The site on this DUF2383 domain-containing protein from Roseobacteraceae poses a problem of mixed chemistry. Its helices and a short acidic loop set charged side chains right beside methionines and leucines, so an antibody must cover greasy surface while satisfying the polar groups around it.

Target sequence: MTDTINTLAAKLAEDTLKVMDETGDDRFYMEVGNLLAASSQSLEEAFLTEIRVRLSERQARQFVIKRLTDHRSKLKAIEKQ

Starting antibody Fv: VH: DVKLVESGGGLVKLGGSLKLSCAASGFTFSSYTMSWVRQTPEKRLELVAVIFPSTNSGYYPDTVKGRFTISRDNAQNTLYLQMSSLKSEDTALYYCARGGENGDWYLAYWGQGTTLTVSS VL: DVVMTQTPLSLPVSLGDQASISCRSSQSLLFWNGSNLLHWYLQKPGQSPKLLIYKASNRASGVPDRFSGSGSGTDFTLKISRVEAEDLGVYFCSQDIDRNITFGGGTKLEIK

Here is the predicted structure of the unmutated complex.
Amino acid sequence: MTDTINTLAAKLAEDTLKVMDETGDDRFYMEVGNLLAASSQSLEEAFLTEIRVRLSERQARQFVIKRLTDHRSKLKAIEKQ
Amino acid sequence: DVKLVESGGGLVKLGGSLKLSCAASGFTFSSYTMSWVRQTPEKRLELVAVIFPSTNSGYYPDTVKGRFTISRDNAQNTLYLQMSSLKSEDTALYYCARGGENGDWYLAYWGQGTTLTVSS
Amino acid sequence: DVVMTQTPLSLPVSLGDQASISCRSSQSLLFWNGSNLLHWYLQKPGQSPKLLIYKASNRASGVPDRFSGSGSGTDFTLKISRVEAEDLGVYFCSQDIDRNITFGGGTKLEIK
């Protein structure tokens, strides 16, 4: 039961994020959550958790990549001196 | 031009019911988040309800949950607020508002408002 | 609920002065896409509120450049570089980080 809810939530979150990426509607996951709240609070909670974790990972990854890019840019500036 | 016109306000006794309407024009009505926001006699602004493009279900603050229902008729470009079990605290000027572009929820356009007075 | 606190409650100014209004939120308004979901509305006497600034710093259509918004996270400021008579009224900040949109208590901009 709990594994089924988490599996469904994870798949729905993946598909929701794909739609968000394609449409540019950065709030669409909240509409999906509102729809779920009408029928299953357990699925809504699991879904929003999956969404938030995935979005947080995206932000953290961008931060990590930015640090590397900035470092490489500094090395290129020094090499040209 | 975006235009929102509220109607249906009036004087209602405690415990009574009233339905507000908002006629919308100048945009694709079904594509936007729509909200009811009220302004109290103390001039404070409060969300009453919001309805999203994809469903007929709305979100309500606890102060009105279970008593108020937001709905929309996309064929008639009309937003509704059904109010019941009215309390003196519900006395306010009620605004209809449209969300921003690209799924944004900030209140980009407001109507002129319609007044609800709840009397004992 | 996200609590929005505005200061000052009343701001008396002379025409031509700079005005600055503060808005603070009880939670960060930084959205996952990098936007700060803080908006400013102006309600002129006898009128409904109108959108002035959205997403902290973007002027709505038709809003003069003398209005500017700034800030991030929990601390935001609206500035008016040279107050004109048409700028008088009540300024509200508002957040929409989630479904329960909330407003500040308002700041009345008035002539000294």
């Amino acid at each position: 039961m709990t594994d089924t809810i988490n599996t469904l939530a994870a798949k729905l979150a993946e598909d929701t994020l794909k739609v968000m990426d394609e449409t540019g509607d950065d709030r669409f996951y909240m509409e999906v959550g509102n729809l779920l709240a009408a029928s299953s609070q357990s699925l809504e909670e699991a879904f929003l958790t999956e969404i938030r974790v995935r979005l947080s990972e995206r932000q953290a990854r961008q931060f990590v990549i930015k640090r590397l890019t900035d470092h490489r840019s500094k090395l290129k500036a020094i090499e040209k001196q | 031009d975006v235009k929102l016109v509220e109607s249906g306000g009036g004087l209602v006794k405690l415990g009574g019911s009233l339905k507000l309407s908002c006629a919308a024009s100048g945009f694709t009505f079904s594509s936007y988040t729509m909200s009811w926001v009220r302004q109290t006699p103390e001039k404070r602004l409060e969300l009453v309800a919001v309805i999203f493009p994809s469903t007929n279900s709305g979100y309500y603050p606890d102060t009105v949950k279970g008593r108020f229902t937001i709905s929309r008729d996309n064929a008639q470009n009309t937003l509704y607020l059904q109010m019941s079990s009215l309390k003196s605290e519900d006395t306010a000027l009620y605004y209809c508002a449209r969300g921003g572009e690209n799924g944004d929820w900030y209140l980009a356009y407001w109507g002129q408002g319609t007044t609800l007075t709840v009397s004992s | 609920d996200v609590v929005m606190t505005q200061t000052p409650l009343s701001l008396p100014v002379s025409l031509g002065d700079q005005a600055s209004i503060s808005c603070r939120s009880s939670q960060s308004l930084l959205f996952w896409n990098g936007s700060n979901l803080l908006h400013w509305y102006l309600q002129k006497p006898g009128q409904s509120p109108k959108l002035l600034i959205y997403k902290a710093s973007n002027r709505a259509s038709g809003v003069p450049d003398r209005f500017s918004g700034s800030g991030s996270g929990t601390d935001f400021t609206l500035k008016i570089s040279r107050v004109e008579a048409e700028d008088l009224g009540v300024y509200f900040c508002s957040q929409d980080i989630d479904r329960n949109i909330t407003f500040g208590g308002g700041t009345k901009l008035e002539i000294k």

The structures and binding effects described here all come from prediction, not measurement. Numbering runs sequentially along each chain. Binder residues are marked heavy or light, and all others belong to the target. Each design is built on and compared with the template, the best design so far.

At the start, heavy CDR-H2 meets E31 and N34, heavy W105 rests on R27 and M30, and light CDR-L1 covers the surface around D26. In CDR-L3, light D96 pairs with R27 and light R99 with E44.

## Design 1

Q: How would you characterise the impact of heavy S54->N/light L37->V on the bound state?

A: The bound state is predicted to be stabilised, and this becomes the template. Heavy S54 in CDR-H2 already hydrogen-bonds to E31. The longer asparagine keeps that bond, packs against E31 and also bonds through the backbone. Light 37 only grazes R27 either way, so the asparagine is the likelier contributor.

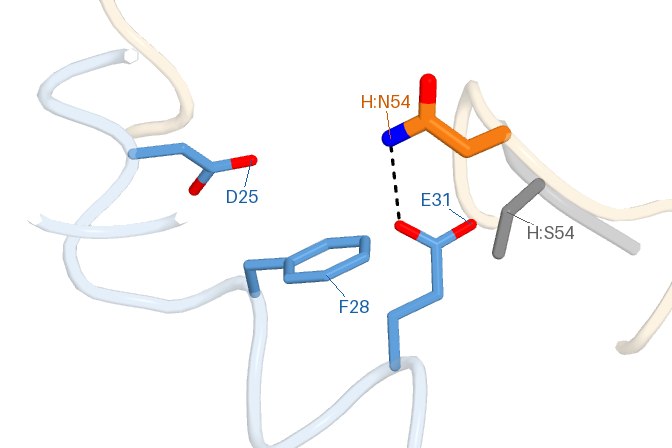
Heavy S54->N near D25, F28 and E31, with the old side chain gray, the new one orange and target residues blue. Dashes in these pictures mark polar contacts in a single prediction; the discussion ignores those that don't recur across predictions.

## Design 2

Q: Would heavy P53->R/heavy W105->M hurt how this binder sticks to the target?

A: No, it is predicted to help, and both changes carry forward. Heavy P53 hardly reaches E31, whereas arginine forms a salt bridge with D25, plausibly suiting the acidic loop. In CDR-H3, methionine keeps the tryptophan's packing on R27 but gives up M30, which heavy F52 now contacts.

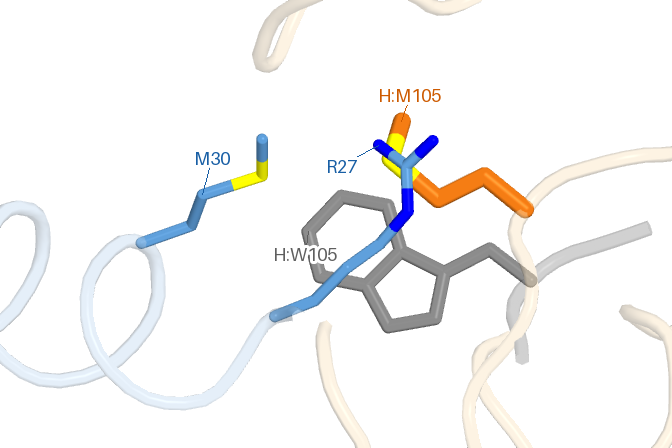
Heavy W105->M beside R27 and M30.

## Design 3

Q: Were the binder to carry light R99->Y, how would it fare relative to the template?

A: Likely better, by prediction, so the tyrosine stays. The arginine packs on M30, hydrogen-bonds to N34 and pairs with E44. Tyrosine forfeits those polar links, but packs on both M30 and L48 and bonds to the M30 backbone. Heavy S57 and heavy G58 also gain bonds to N34. This lone change suggests that a ring with a polar tip suits the greasy patch better than a charge.

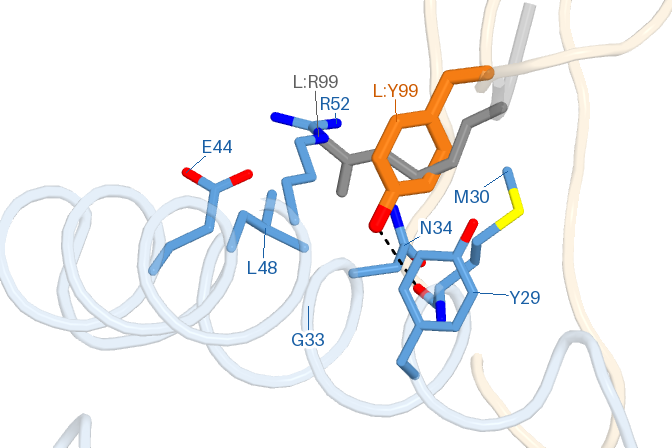
Light R99->Y among M30, N34, E44 and L48.

## Design 4

Q: Hypothetically, would heavy S57->T/heavy G58->S/light W32->A make binding worse or better?

A: Far worse, in the prediction, and the template stands. Heavy S57 and heavy G58 hydrogen-bond to N34, while light W32 lies against M20, D26 and L55 and bonds to the D26 backbone. Alanine cannot cover that surface, but the variant has no reliable placement, so the cause remains uncertain.

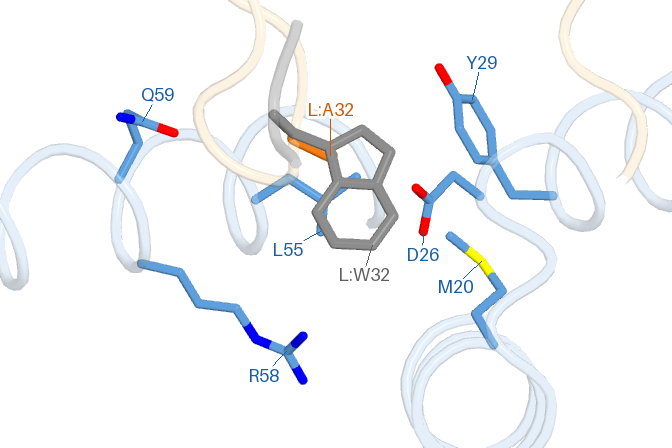
Light W32->A near M20, D26 and L55.

## Design 5

Q: What impact does heavy F52->Q/heavy R53->K have on the bound state?

A: It is predicted to be strongly destabilised, so neither change is kept. Lysine preserves the salt bridges that heavy R53 now makes with D25 and E31. Heavy F52 spans M30, E31 and N34, but glutamine packs only on E31, and heavy S57 and heavy G58 lose their bonds to N34. The ring may help seat the whole loop.

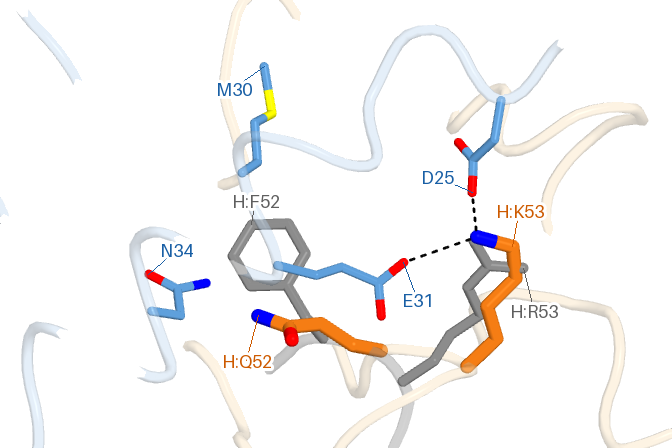
Heavy F52->Q/heavy R53->K beside D25, M30, E31 and N34.

## Design 6

Q: Would heavy Y59->L/light F31->A/light D98->N hurt the binder's hold?

A: Yes, it is predicted to hurt badly, and the template remains. Heavy Y59 only brushes N34, but light F31 packs on D26 and R27, and light D98 pairs with R52. Removing the ring or the charge could be costly, though no dependable pose emerges to show which matters.

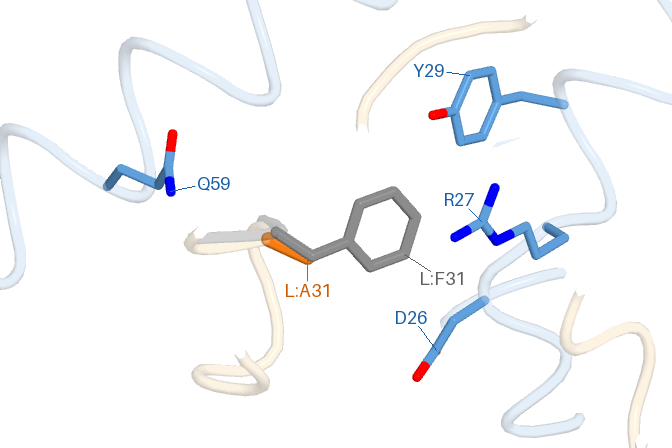
Light F31->A near D26, R27, Y29 and Q59, with the variant laid onto the earlier design's pose.

## Design 7

Q: With heavy T55->W/light W32->Q/light V37->Y, how would the binder fare against the template?

A: The prediction is much worse, and the changes are dropped. Heavy 55 goes from skimming N34 to packing on E31 and L35, and light 37 now packs on R27. Glutamine at light 32, however, leaves M20 and D26 for R52 and S56, retaining only L55. Heavy M105 also loses R27. The added bulk apparently fails to compensate.

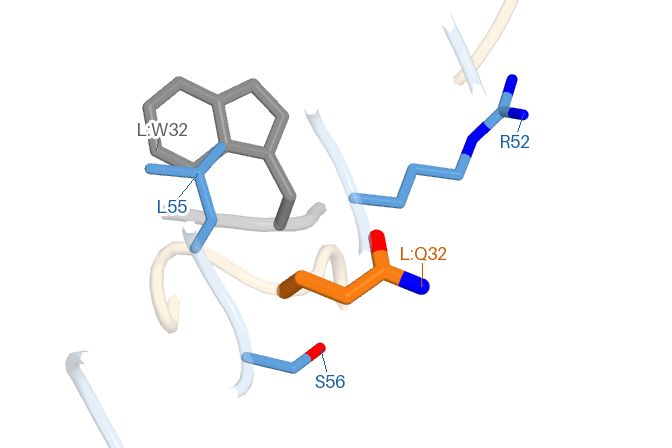
Light W32->Q near R52, L55 and S56, with the old binder laid onto the new pose.

## Design 8

Q: Would heavy F52->G/heavy S57->N/heavy M105->Y make binding worse or better?

A: Far worse, as modelled, leaving the template in place. Tyrosine packs on R27 and M30, as heavy M105 does in the template. Asparagine keeps the serine's bond to the N34 backbone but not to its side chain. Glycine abandons the ring's contacts with M30, E31 and N34, probably the largest loss.

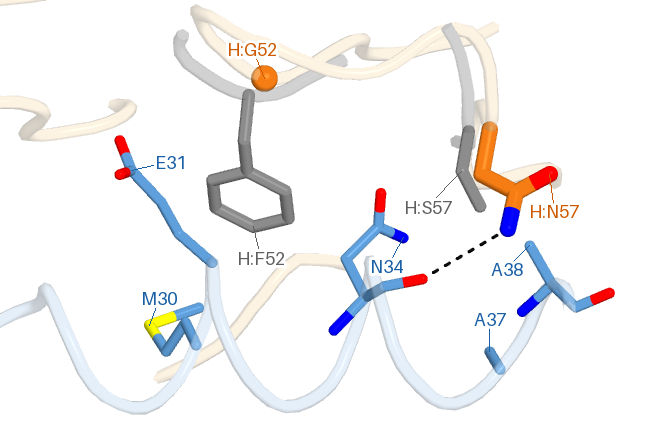
Heavy S57->N/heavy F52->G near M30, E31 and N34.

## Design 9

Q: How does light V37->K/light D98->R affect the bound state?

A: It is predicted to be greatly destabilised, and neither change stays. Where valine grazes R27, lysine pairs with D26 but crowds R27 with a like charge. Arginine at light 98 trades the R52 salt bridge for a backbone bond to R27. Positive charge plausibly fits poorly beside these target arginines.

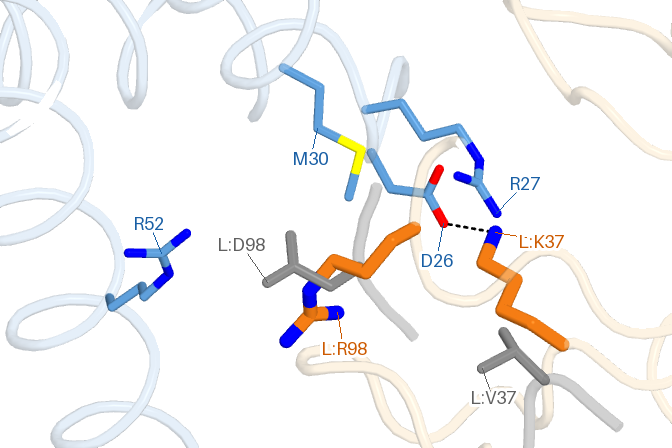
Light D98->R/light V37->K around D26, R27 and R52.

## Design 10

Q: Would heavy F52->I/light F31->W hurt how the binder sticks?

A: Yes, a large loss is predicted, so the template holds. Heavy F52 lies across M30, E31 and N34, and light F31 against D26 and R27. Both replacements are hydrophobic, but one is branched and the other bulkier. Shape may matter, although the variant's pose is too uncertain to tell.

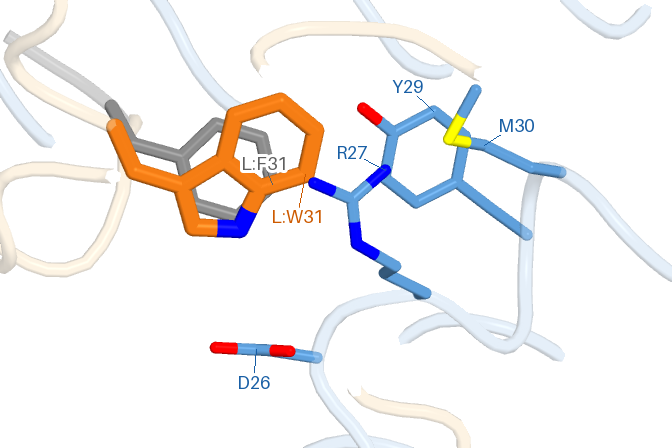
Light F31->W near D26, R27, Y29 and M30.

## Design 11

Q: Were the binder to carry heavy N56->G/light V37->P/light D96->W, how would it compare with the template?

A: It is predicted to do better, and becomes the new template. Heavy 56 has no lasting contact before or after, and light 37 still just grazes R27. Light 96 loses its salt bridge to R27 but keeps its backbone bond. The contacts at these positions do not explain the gain. Nearby, heavy N54 gains F28, and it and heavy T55 gain backbone bonds to E31, perhaps because glycine lets the loop settle.

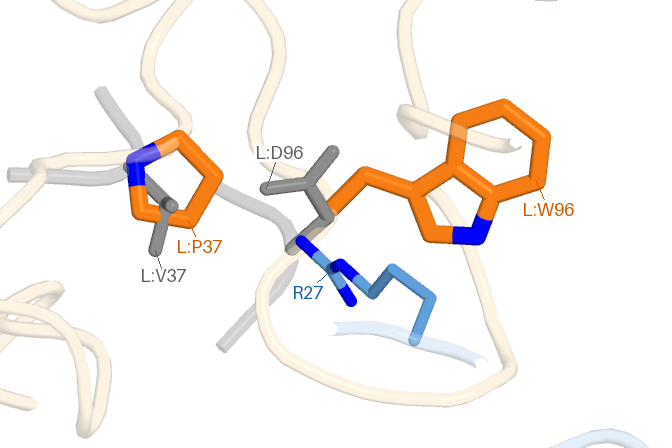
Light D96->W/light V37->P beside R27.

## Design 12

Q: Hypothetically, would heavy F52->Y/heavy N54->G make binding worse or better?

A: Worse, by prediction, so both are set aside. Tyrosine packs on E31 and N34 just as phenylalanine does. Glycine gives up the asparagine's packing on F28 and its hold on E31, and heavy T55 loses its bonds to E31 too. That points toward heavy 54, without isolating it.

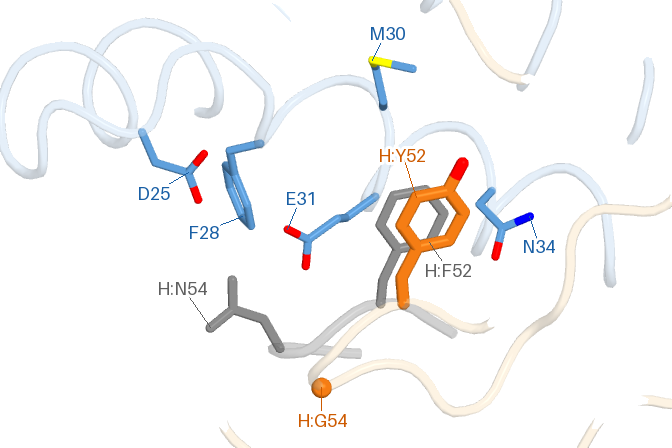
Heavy F52->Y/heavy N54->G near F28, E31 and N34.

## Design 13

Q: How would you characterise the effect of heavy Y59->K on the bound state?

A: Strong destabilisation is predicted, and the tyrosine stays. It scarcely meets N34, whereas lysine packs there and forms a salt bridge with E44. Yet heavy N54 loses its packing on F28 and E31 and its backbone bond to E31. This single change seems to shift CDR-H2, costing more than the new charge pair returns.

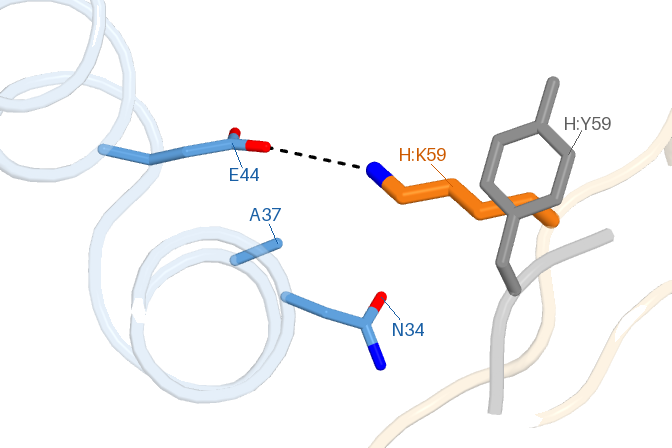
Heavy Y59->K near N34, A37 and E44.

## Design 14

Q: Would light W96->F/light D98->E hurt binding?

A: Yes, it is predicted to hurt, and the template is retained. Phenylalanine keeps the backbone bond to R27 and adds packing on R27 and M30. Glutamate keeps the R52 salt bridge and also reaches Y29. The cost may lie in CDR-H3, where heavy N102 loses its packing on D25 and its bonds to the T23 and G24 backbone.

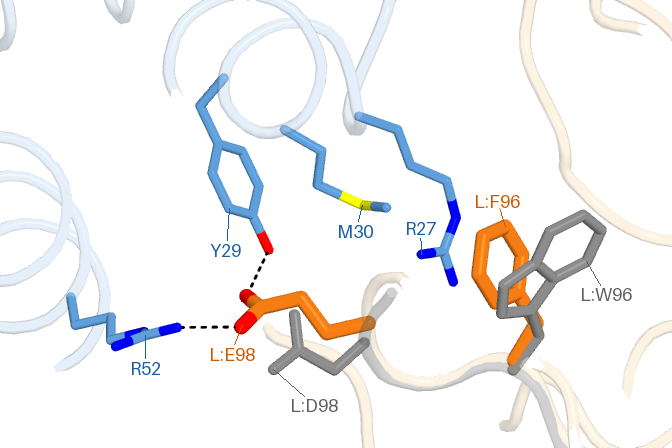
Light D98->E/light W96->F among R27, Y29, M30 and R52.

## Design 15

Q: Carrying heavy G58->S/light W32->I/light Y99->E, how would the binder fare?

A: It is predicted to fall far below the template, which stays. Heavy G58 bonds to N34, light W32 covers M20, D26 and L55, and light Y99 now packs on M30 and N34 and bonds to their backbone. Isoleucine cannot donate the tryptophan's hydrogen bond, and glutamate brings charge to a greasy patch. With no trustworthy pose, these remain guesses.

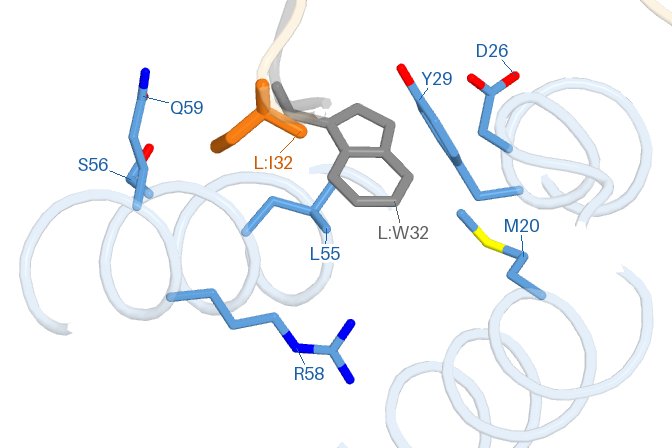
Light W32->I near M20, D26 and L55.

## Design 16

Q: Would heavy G58->A/light Y99->R make this a worse binder or a better one?

A: Much worse, according to the model, and neither is adopted. Alanine loses the glycine's backbone bond to N34. Arginine recovers E44 and still contacts M30 and N34, but lacks the tyrosine's bonds to their backbone. Heavy N102 also lets go of the acidic loop. The result agrees with design 3, though the alanine may share the blame.

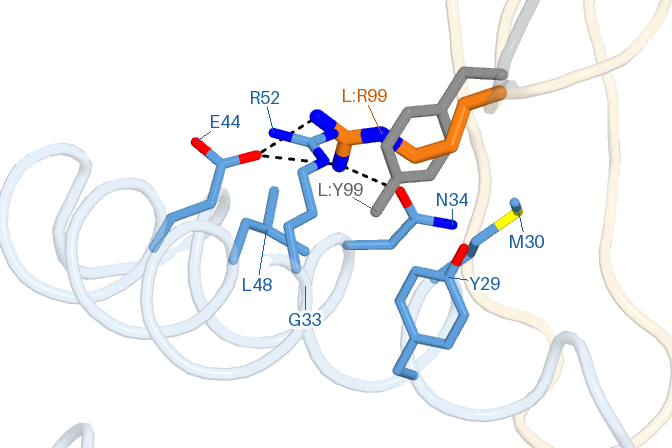
Light Y99->R among M30, N34, E44 and L48.

## Design 17

Q: What does heavy G58->H/heavy N102->H do to the bound state?

A: It is predicted to be sharply destabilised, so the template is unchanged. Heavy 58 keeps its backbone bond to N34, but heavy F52 and light Y99 each lose contact there. Histidine at heavy 102 only skims G24 and D25, without the asparagine's bonds to T23 and G24. A compact amide probably fits this backbone better.

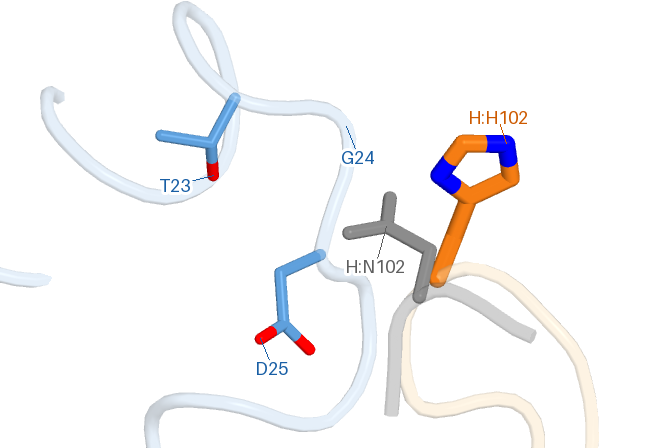
Heavy N102->H beside T23, G24 and D25.

## Design 18

Q: Would light D98->T/light Y99->F hurt the binder's grip?

A: Yes, severely in the prediction, and both are discarded. Threonine loses the salt bridge to R52. Phenylalanine still packs on M30 and N34 but, lacking the hydroxyl, no longer bonds to their backbone. Either polar loss could be responsible.

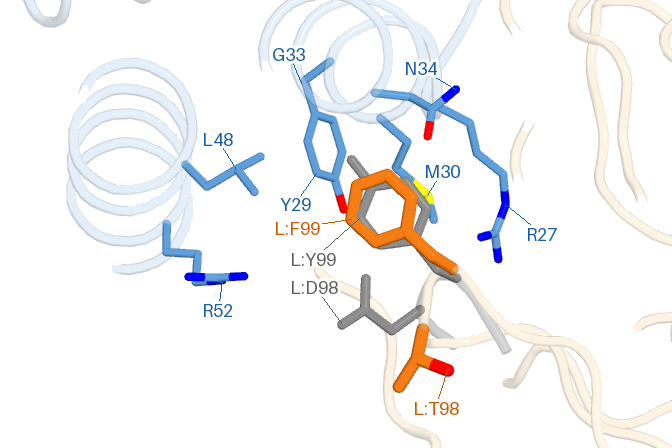
Light Y99->F/light D98->T near M30, N34 and R52.

## The resulting binder

Design 11 is the best overall, predicted to bind far better than the start, with a confidently modelled interface. It carries heavy P53->R/S54->N/N56->G/W105->M and light L37->P/D96->W/R99->Y.

Final sequences: VH: DVKLVESGGGLVKLGGSLKLSCAASGFTFSSYTMSWVRQTPEKRLELVAVIFRNTGSGYYPDTVKGRFTISRDNAQNTLYLQMSSLKSEDTALYYCARGGENGDMYLAYWGQGTTLTVSS VL: DVVMTQTPLSLPVSLGDQASISCRSSQSLLFWNGSNPLHWYLQKPGQSPKLLIYKASNRASGVPDRFSGSGSGTDFTLKISRVEAEDLGVYFCSQWIDYNITFGGGTKLEIK

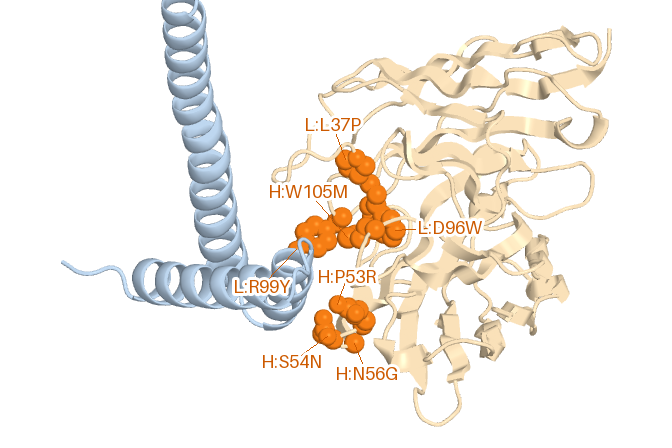
The whole final complex, with the target pale blue, the binder pale orange and side chains that differ from the start as orange spheres.

## What this target wants

The predictions favor aromatic rings at light F31 against R27, light W32 over M20, D26 and L55, and heavy F52 across E31 and N34. Light 99 does best as tyrosine, which both packs on the M30 region and bonds to its backbone, while heavy M105 covers R27 and M30.

Around these, the predictions favor compact polar residues: heavy N54 and heavy T55 at E31, heavy S57 and heavy G58 at N34, heavy N102 at the T23 and G24 backbone, and light N33 at D26. The best design pairs heavy R53 with D25 and light D98 with R52, but needs no salt bridge from light 96.

They argue against replacing those rings, enlarging heavy G58, placing positive charge beside R27 or R52, and reaching for E44 with a basic side chain. Most of these preferences are inferred from combined changes, and only tyrosine over arginine at light 99 and tyrosine over lysine at heavy 59 are tested alone.